# Side chains at a nanobody interface with an isomerase

The surface in question is a mostly helical patch on 5-carboxymethyl-2-hydroxymuconate isomerase from Gammaproteobacteria. Two helical stretches and a neighboring loop present a mixture of nonpolar, polar and charged side chains to the binder, a nanobody.

Target sequence: MPHLTIQVTPNVSIAHEESFLKVLNKVLWDSGHFGKATDIKARIIPVETFLVGVEDDEQANGFVYAHLKIMSGRDILIRNQLAEQLVATIEQTLGAEQSGRASLQVCVEVEEISAVYHKKMLNS

Starting nanobody: DVQLVESGGGLVQPGGSLRLSCVASGFTFFYYMMGWVRQAPGKGLEWVSDIAVIGQAFYADSVKGRFAISRDNAKNTLYLQMNRLKPEDTAVYYCARHRGLSRTPGLDGIDIAGQGTQVTVSS

A model of the two together, with the target as the first chain:
Amino acid sequence: MPHLTIQVTPNVSIAHEESFLKVLNKVLWDSGHFGKATDIKARIIPVETFLVGVEDDEQANGFVYAHLKIMSGRDILIRNQLAEQLVATIEQTLGAEQSGRASLQVCVEVEEISAVYHKKMLNS
Amino acid sequence: DVQLVESGGGLVQPGGSLRLSCVASGFTFFYYMMGWVRQAPGKGLEWVSDIAVIGQAFYADSVKGRFAISRDNAKNTLYLQMNRLKPEDTAVYYCARHRGLSRTPGLDGIDIAGQGTQVTVSS
């Protein structure tokens, strides 16, 4: 555990998705709150149907929603620190790539996972 | 090929300032913790400073408050602003990259260094 899910609207530019995920995982690793680097699992989910706001201007606004699920028992200060680091990293890595006109909202949520979680290693 | 090219060294009087630069190529710069180490004449390597991907900086006690590390990820460039220089700061300064799994500052995580730039602090 942890799991990082990045939902992104199609009007957001991500030049190299693999590199983007690598930097996010590196920031989580560098935080020192995760004991095994390979436990950090990240994915991008492109969002096909979306609306930002109440008007029909699909190209004017987009978002990136990063949802980090972690083991329970982390202090709220640690969860907030992780959220702040992810926001800063997403802003830094994507900011230059948004030379277009869409306003981009960078949203991060850090959530504790369910009390029941199972993981098993196969083929290692 | 991974390359780290330092510049900005020179001769300066005590109390003076210098700004070192390091241009990186051959790897994804913003993925790595980067730093500076130095080697005084006849001595071993000494850790000076590291900077994390999003800008958290770490300093050796001997330079804290006088040196400022920074990075420009868009230019693949690492900097070291050195103020209030002392004769004991005289050394070859090396730009250094940490291994990708390294998450602590210091010498142990470093996997590659540049050729260095000479800093001489003398009256």

Every structure here, like every gain, loss or lack of change, is a computed estimate rather than a measurement. Residues are numbered sequentially along each chain, not by an antibody scheme.

At the outset, binder Phe30, Tyr31 and Ile54 rest against the helices, while binder Leu101, Ser102 and Arg103 supply hydrogen bonds. Each step alters the current lead, the best design so far, and is judged against it.

## G100F and R103T

What happens if binder Gly100 becomes phenylalanine and Arg103 becomes threonine? The pair is predicted to be harmful, so the starting design stays. Gly100 only grazes target Lys26 and Trp29, but Arg103 hydrogen-bonds to the backbone of target Trp29 and Phe34 and lies against Trp29, Asp30 and Gly32. The variant cannot be placed reliably. Threonine may lack the necessary reach, though the added ring could also interfere.

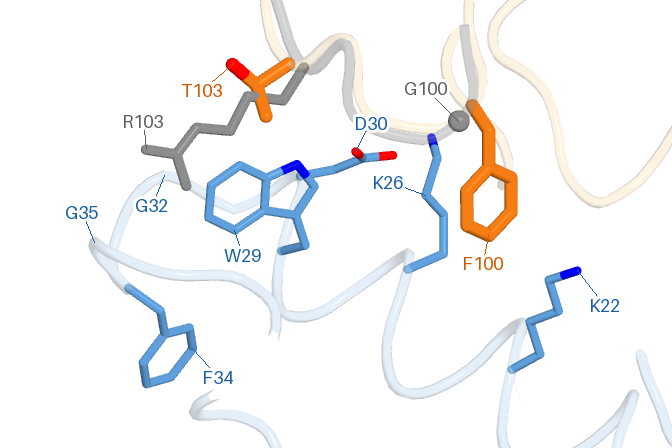
G100F and R103T, with old side chains gray, new ones orange, and target residues including Lys26, Trp29 and Phe34 blue. Here and below, any dashes link polar atoms that lie close in one sampled model; only those that persist from model to model count as bonds in the text.

## Y31W

Would tryptophan serve in place of binder Tyr31? This substitution is predicted to be harmful and is set aside. Tyrosine sits against target Lys22, Val23 and Lys26, where the lysines' hydrocarbon stems can support a ring. No dependable binding arrangement emerges with tryptophan, perhaps because its shape fits less well.

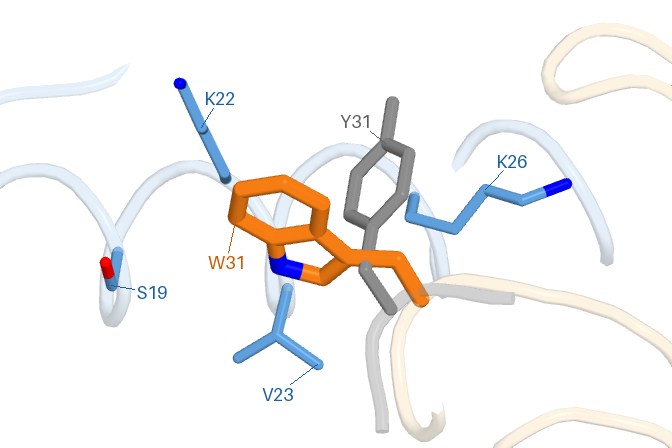
Y31W beside target Ser19, Lys22, Val23 and Lys26.

## A52L

What does enlarging binder Ala52 to leucine do? It is predicted to be very helpful, and the variant becomes the current lead. Alanine has no consistent contact, whereas leucine reaches target Asp30, plausibly filling a gap. Elsewhere, binder Tyr31 gains a backbone hydrogen bond to target Lys26 as binder Ser102 loses its own, and binder Asn73 forms a hydrogen bond to target Gln92.

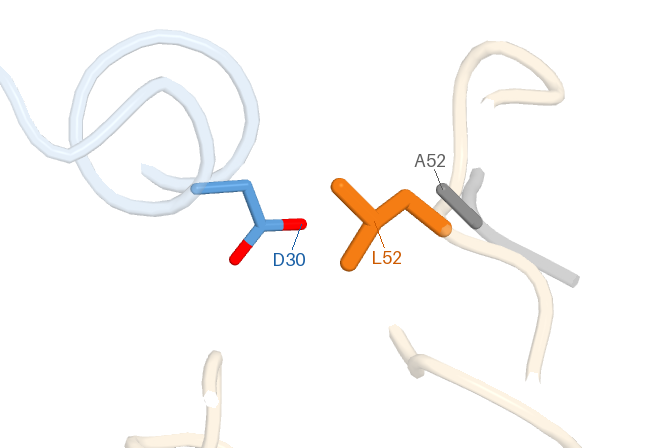
A52L beside target Asp30.

## T28I and V53M

How does the binder fare with isoleucine for Thr28 and methionine for Val53? The step is predicted to be helpful, and both substitutions are kept. Valine only brushes target Lys26, Val27 and Asp30, while the longer, flexible methionine settles against Val23, Lys26 and Val27. Isoleucine just reaches target Ser19, where threonine has no lasting contact, and binder Asn73 loses its bond to target Gln92. Fuller nonpolar packing may explain the gain, but neither substitution is tested alone.

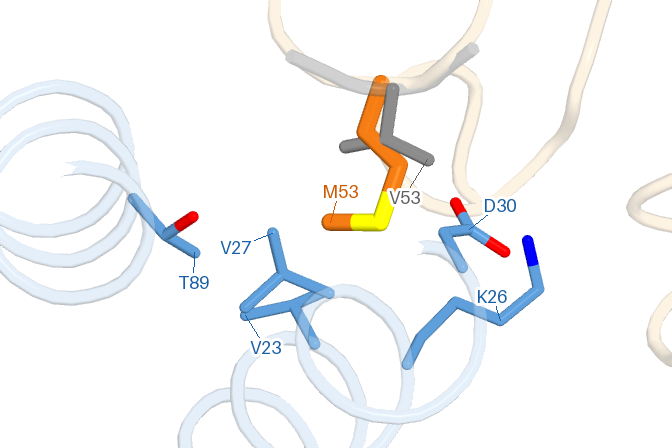
V53M among target Val23, Lys26, Val27, Asp30 and Thr89.

## Y31W alongside Ile28, Leu52 and Met53

With its surroundings altered, how does binder position 31 take tryptophan? Again the substitution is predicted to be harmful, and tyrosine stays. Tryptophan preserves the contacts with target Lys22 and Lys26, including the backbone hydrogen bond. However, binder Phe30 loses target Thr89 and Gln92, and binder Met53 loses target Val23, suggesting that the larger ring is accommodated at its neighbors' expense.

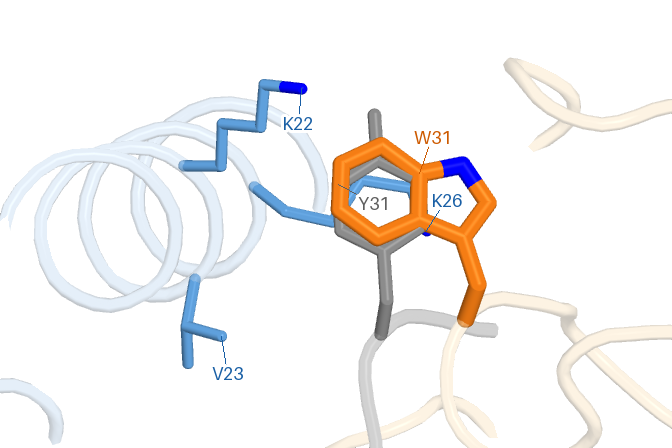
Y31W against target Lys22, Val23 and Lys26.

## F30H

Can histidine stand in for binder Phe30? The exchange is predicted to be harmful and is dropped. In the current lead, phenylalanine spans both helical stretches, touching target Val23, Thr89 and Gln92. Histidine retains only Val23, so the smaller, more polar ring appears to make a poorer bridge.

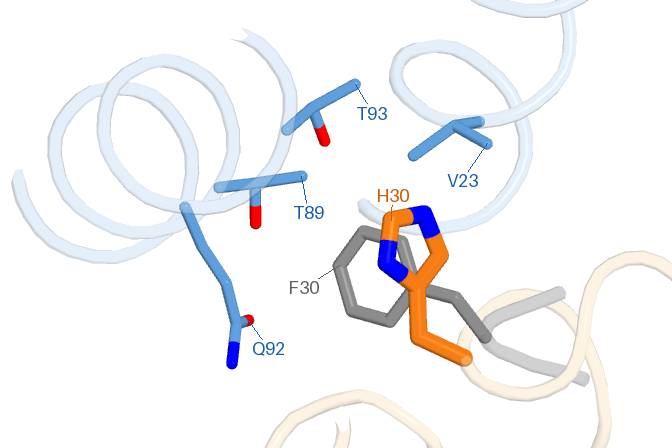
F30H near target Val23, Thr89, Gln92 and Thr93.

## Y31D and M53W

What if binder Tyr31 becomes aspartate while Met53 becomes tryptophan? Together they are predicted to be very harmful, and neither is kept. Tyrosine lies along target Lys22 and Lys26, and methionine against Val23, Lys26 and Val27, but the variant has no trustworthy placement. A negative charge might seem to suit the lysines, yet aspartate gives up the ring's broad surface, and tryptophan may crowd the helix. Either could be responsible.

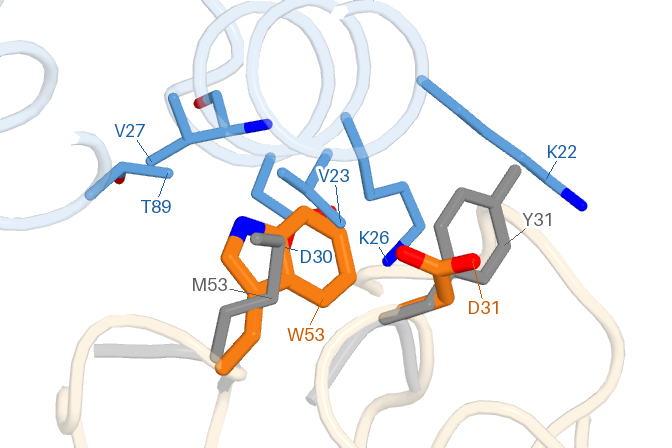
Y31D and M53W laid onto the earlier design's pose, near target Lys22, Val23, Lys26 and Val27.

## F30M and L52F

What comes of giving the binder methionine for Phe30 and phenylalanine for Leu52? This combination is predicted to be helpful and becomes the current lead. Methionine keeps the same target partners, Val23, Thr89 and Gln92, and position 52 still meets target Asp30. Binder Asn73 regains its hydrogen bond to target Gln92, while binder Arg103 loses contact with target Asp30. The restored bond may contribute, but the contacts do not show which substitution matters.

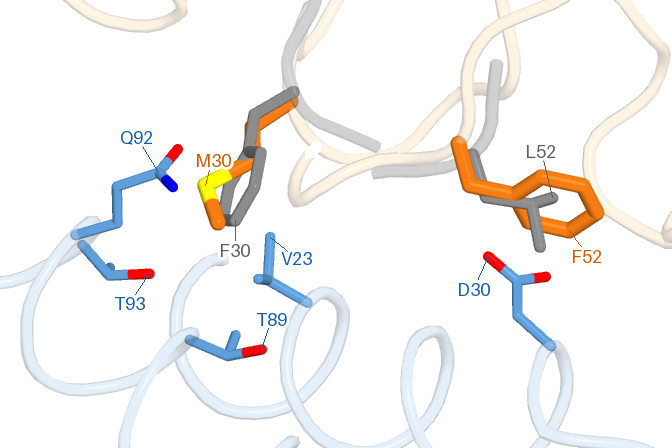
F30M and L52F with target Val23, Asp30, Thr89 and Gln92.

## Y31Q and Y32F

Suppose binder Tyr31 becomes glutamine and Tyr32 becomes phenylalanine: what follows? The step is predicted to be very harmful, so both tyrosines remain. Glutamine touches target Lys22 and Val23 but lacks tyrosine's packing and backbone hydrogen bond with Lys26. Position 32 also loses its faint contact with that lysine. Binder Ser102 picks up a backbone bond to target Lys26, apparently without making up the difference.

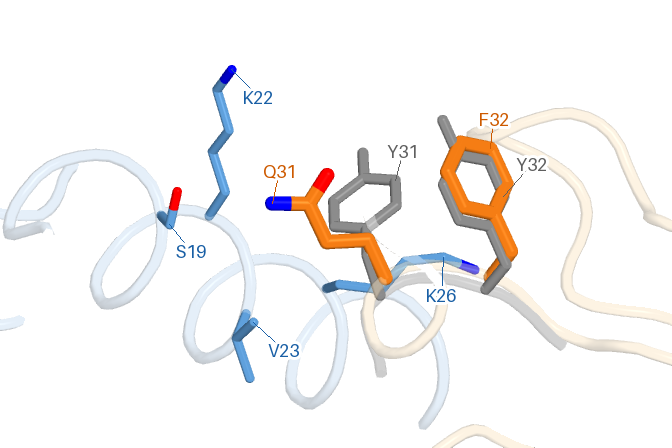
Y31Q and Y32F near target Ser19, Lys22, Val23 and Lys26.

## I54L

Does it matter whether binder position 54 holds isoleucine or leucine? Leucine is predicted to be helpful and joins the current lead. Just before the swap, isoleucine contacts target Gln85 and Thr89, whereas leucine meets Val27, Gln85 and Ala88. The two are the same size, so moving the branch farther from the backbone probably lets the side chain sit better between the helices.

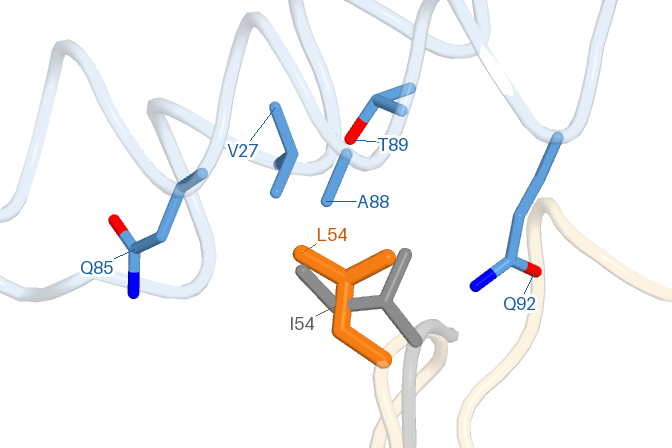
I54L among target Val27, Gln85, Ala88 and Thr89.

## R103V

What is the effect of replacing binder Arg103 with valine? It is predicted to be very harmful, and arginine is retained. Arginine lies against target Trp29 and hydrogen-bonds to the backbone of Trp29 and Phe34. With valine, no reliable complex emerges. Because this substitution comes alone, it isolates arginine's importance, which probably rests on its length and hydrogen-bond donors, both absent from valine's side chain.

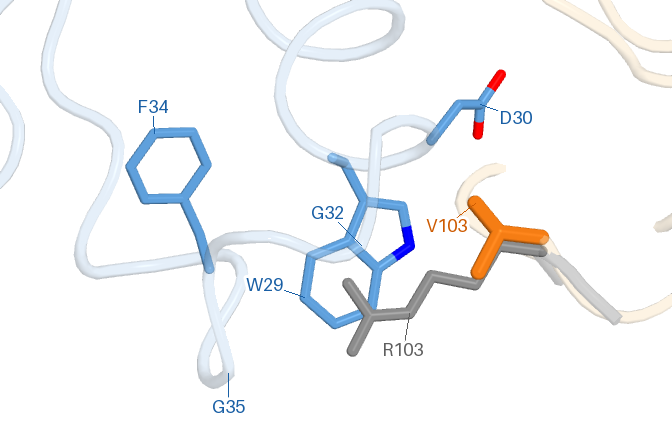
R103V laid onto the earlier design's pose, beside target Trp29, Asp30, Gly32 and Phe34.

## F52H and L54H

How do histidines perform in place of binder Phe52 and Leu54? The pair is predicted to be very harmful, leaving the current lead unchanged. Phenylalanine covers target Asp30, and leucine fits against Val27, Gln85 and Ala88, but the variant's position on the target is uncertain. Burying polar rings without suitable hydrogen-bond partners could be costly at either site or both.

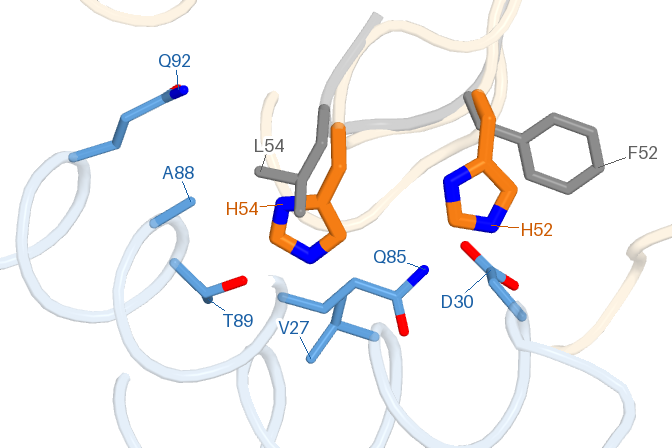
F52H and L54H laid onto the earlier design's pose, near target Val27, Asp30, Gln85 and Ala88.

## Y31F and R103Y

What about phenylalanine for binder Tyr31 together with tyrosine for Arg103? These substitutions are predicted to be very harmful and are discarded. Tyr31 engages target Lys22, Val23 and Lys26, and Arg103 bonds to target Trp29 and Phe34, while the variant yields no credible arrangement to compare. Given the valine result, losing arginine is a likely cause, leaving the value of Tyr31's hydroxyl unresolved.

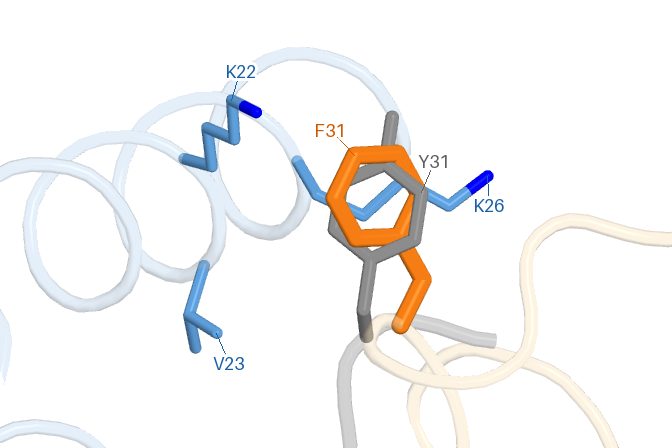
Y31F beside target Lys22, Val23 and Lys26.

## M30F and M53L

What happens when binder Met30 returns to phenylalanine and Met53 becomes leucine? The step is predicted to be harmless, with no clear gain, so the methionines stay. Position 30 keeps target Val23, Thr89 and Gln92, while position 53 gives up Val23 and Val27 and retains Lys26. The backbone bond to target Lys26 passes from binder Tyr31 to Ser102, and binder Arg103 regains target Asp30. These shifts may roughly cancel.

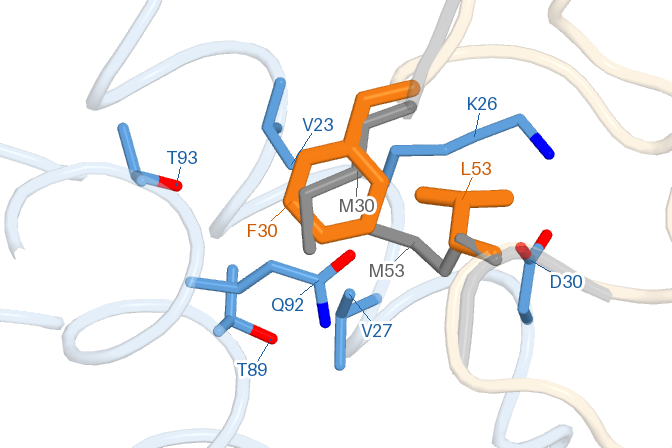
M30F and M53L with target Val23, Lys26, Val27, Thr89 and Gln92.

## M30L

How does leucine compare with binder Met30? It is predicted to be harmless but no advance, and the current lead stands. Leucine holds target Val23 and Gln92 while letting go of Thr89, which suggests that this last contact is dispensable when a nonpolar side chain still spans the helices.

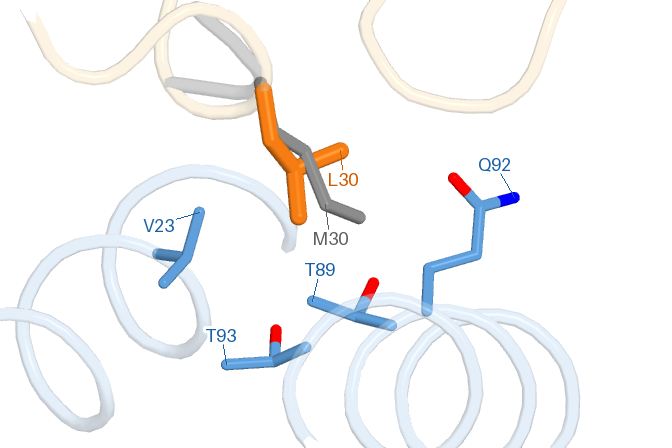
M30L near target Val23, Thr89, Gln92 and Thr93.

## F52K

What does a positive charge do in place of binder Phe52? Lysine is predicted to be harmful, so phenylalanine remains. The ring rests against target Asp30, whereas lysine only skims it. Opposite charges do not guarantee a useful salt bridge, and here nonpolar bulk seems to count for more.

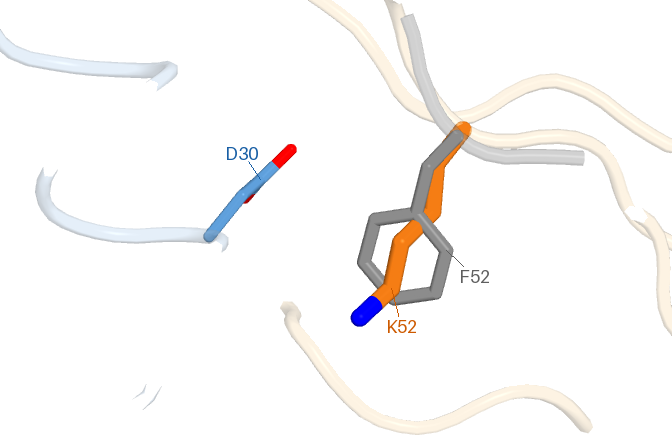
F52K beside target Asp30.

## What this target asks of a binder

The best design overall carries T28I, F30M, A52F, V53M and I54L. Together these are predicted to be very helpful relative to the start, and the interface is modelled with confidence.

Its sequence: DVQLVESGGGLVQPGGSLRLSCVASGFIFMYYMMGWVRQAPGKGLEWVSDIFMLGQAFYADSVKGRFAISRDNAKNTLYLQMNRLKPEDTAVYYCARHRGLSRTPGLDGIDIAGQGTQVTVSS

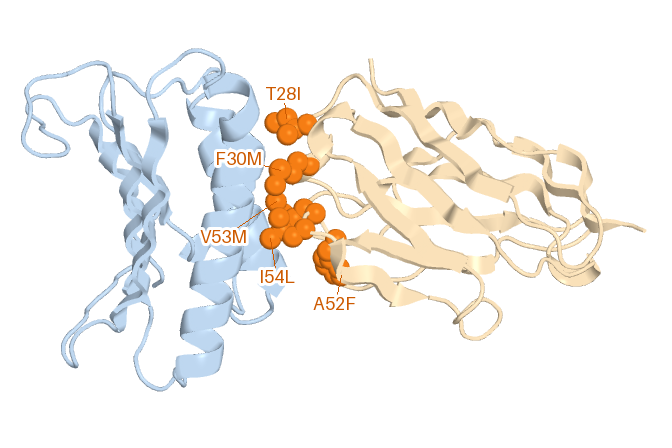
The whole final complex, with the target pale blue, the binder pale orange, and side chains that differ from the start as orange spheres.

The predictions favor arginine at binder position 103, reaching the backbone of target Trp29 and Phe34, and tyrosine at 31, lying along target Lys22, Val23 and Lys26. Further hydrogen bonds link the backbone of binder Leu101 to target Trp29, and binder Asn73 to target Gln92.

Around these, they favor well-fitted nonpolar side chains. Binder position 30 accepts methionine, leucine or phenylalanine between target Val23 and Gln92. Position 52 suits leucine or phenylalanine against target Asp30, and 54 prefers leucine to isoleucine near target Val27, Gln85 and Ala88. Methionine at binder 53 covers target Val23, Lys26 and Val27, and isoleucine at 28 meets target Ser19, although their benefit is seen only jointly, and leucine at 53 is tolerated in one pairing.

Single substitutions in the binder argue against tryptophan at 31, histidine at 30, alanine or lysine at 52, and valine at 103. Paired ones, less decisive about any one position, also disfavor smaller polar residues at 31, tryptophan at 53, histidines at 52 and 54, and other replacements for Arg103. Despite the charges on this surface, the predictions favor close packing and hydrogen bonds to its backbone over simply offering an opposite charge.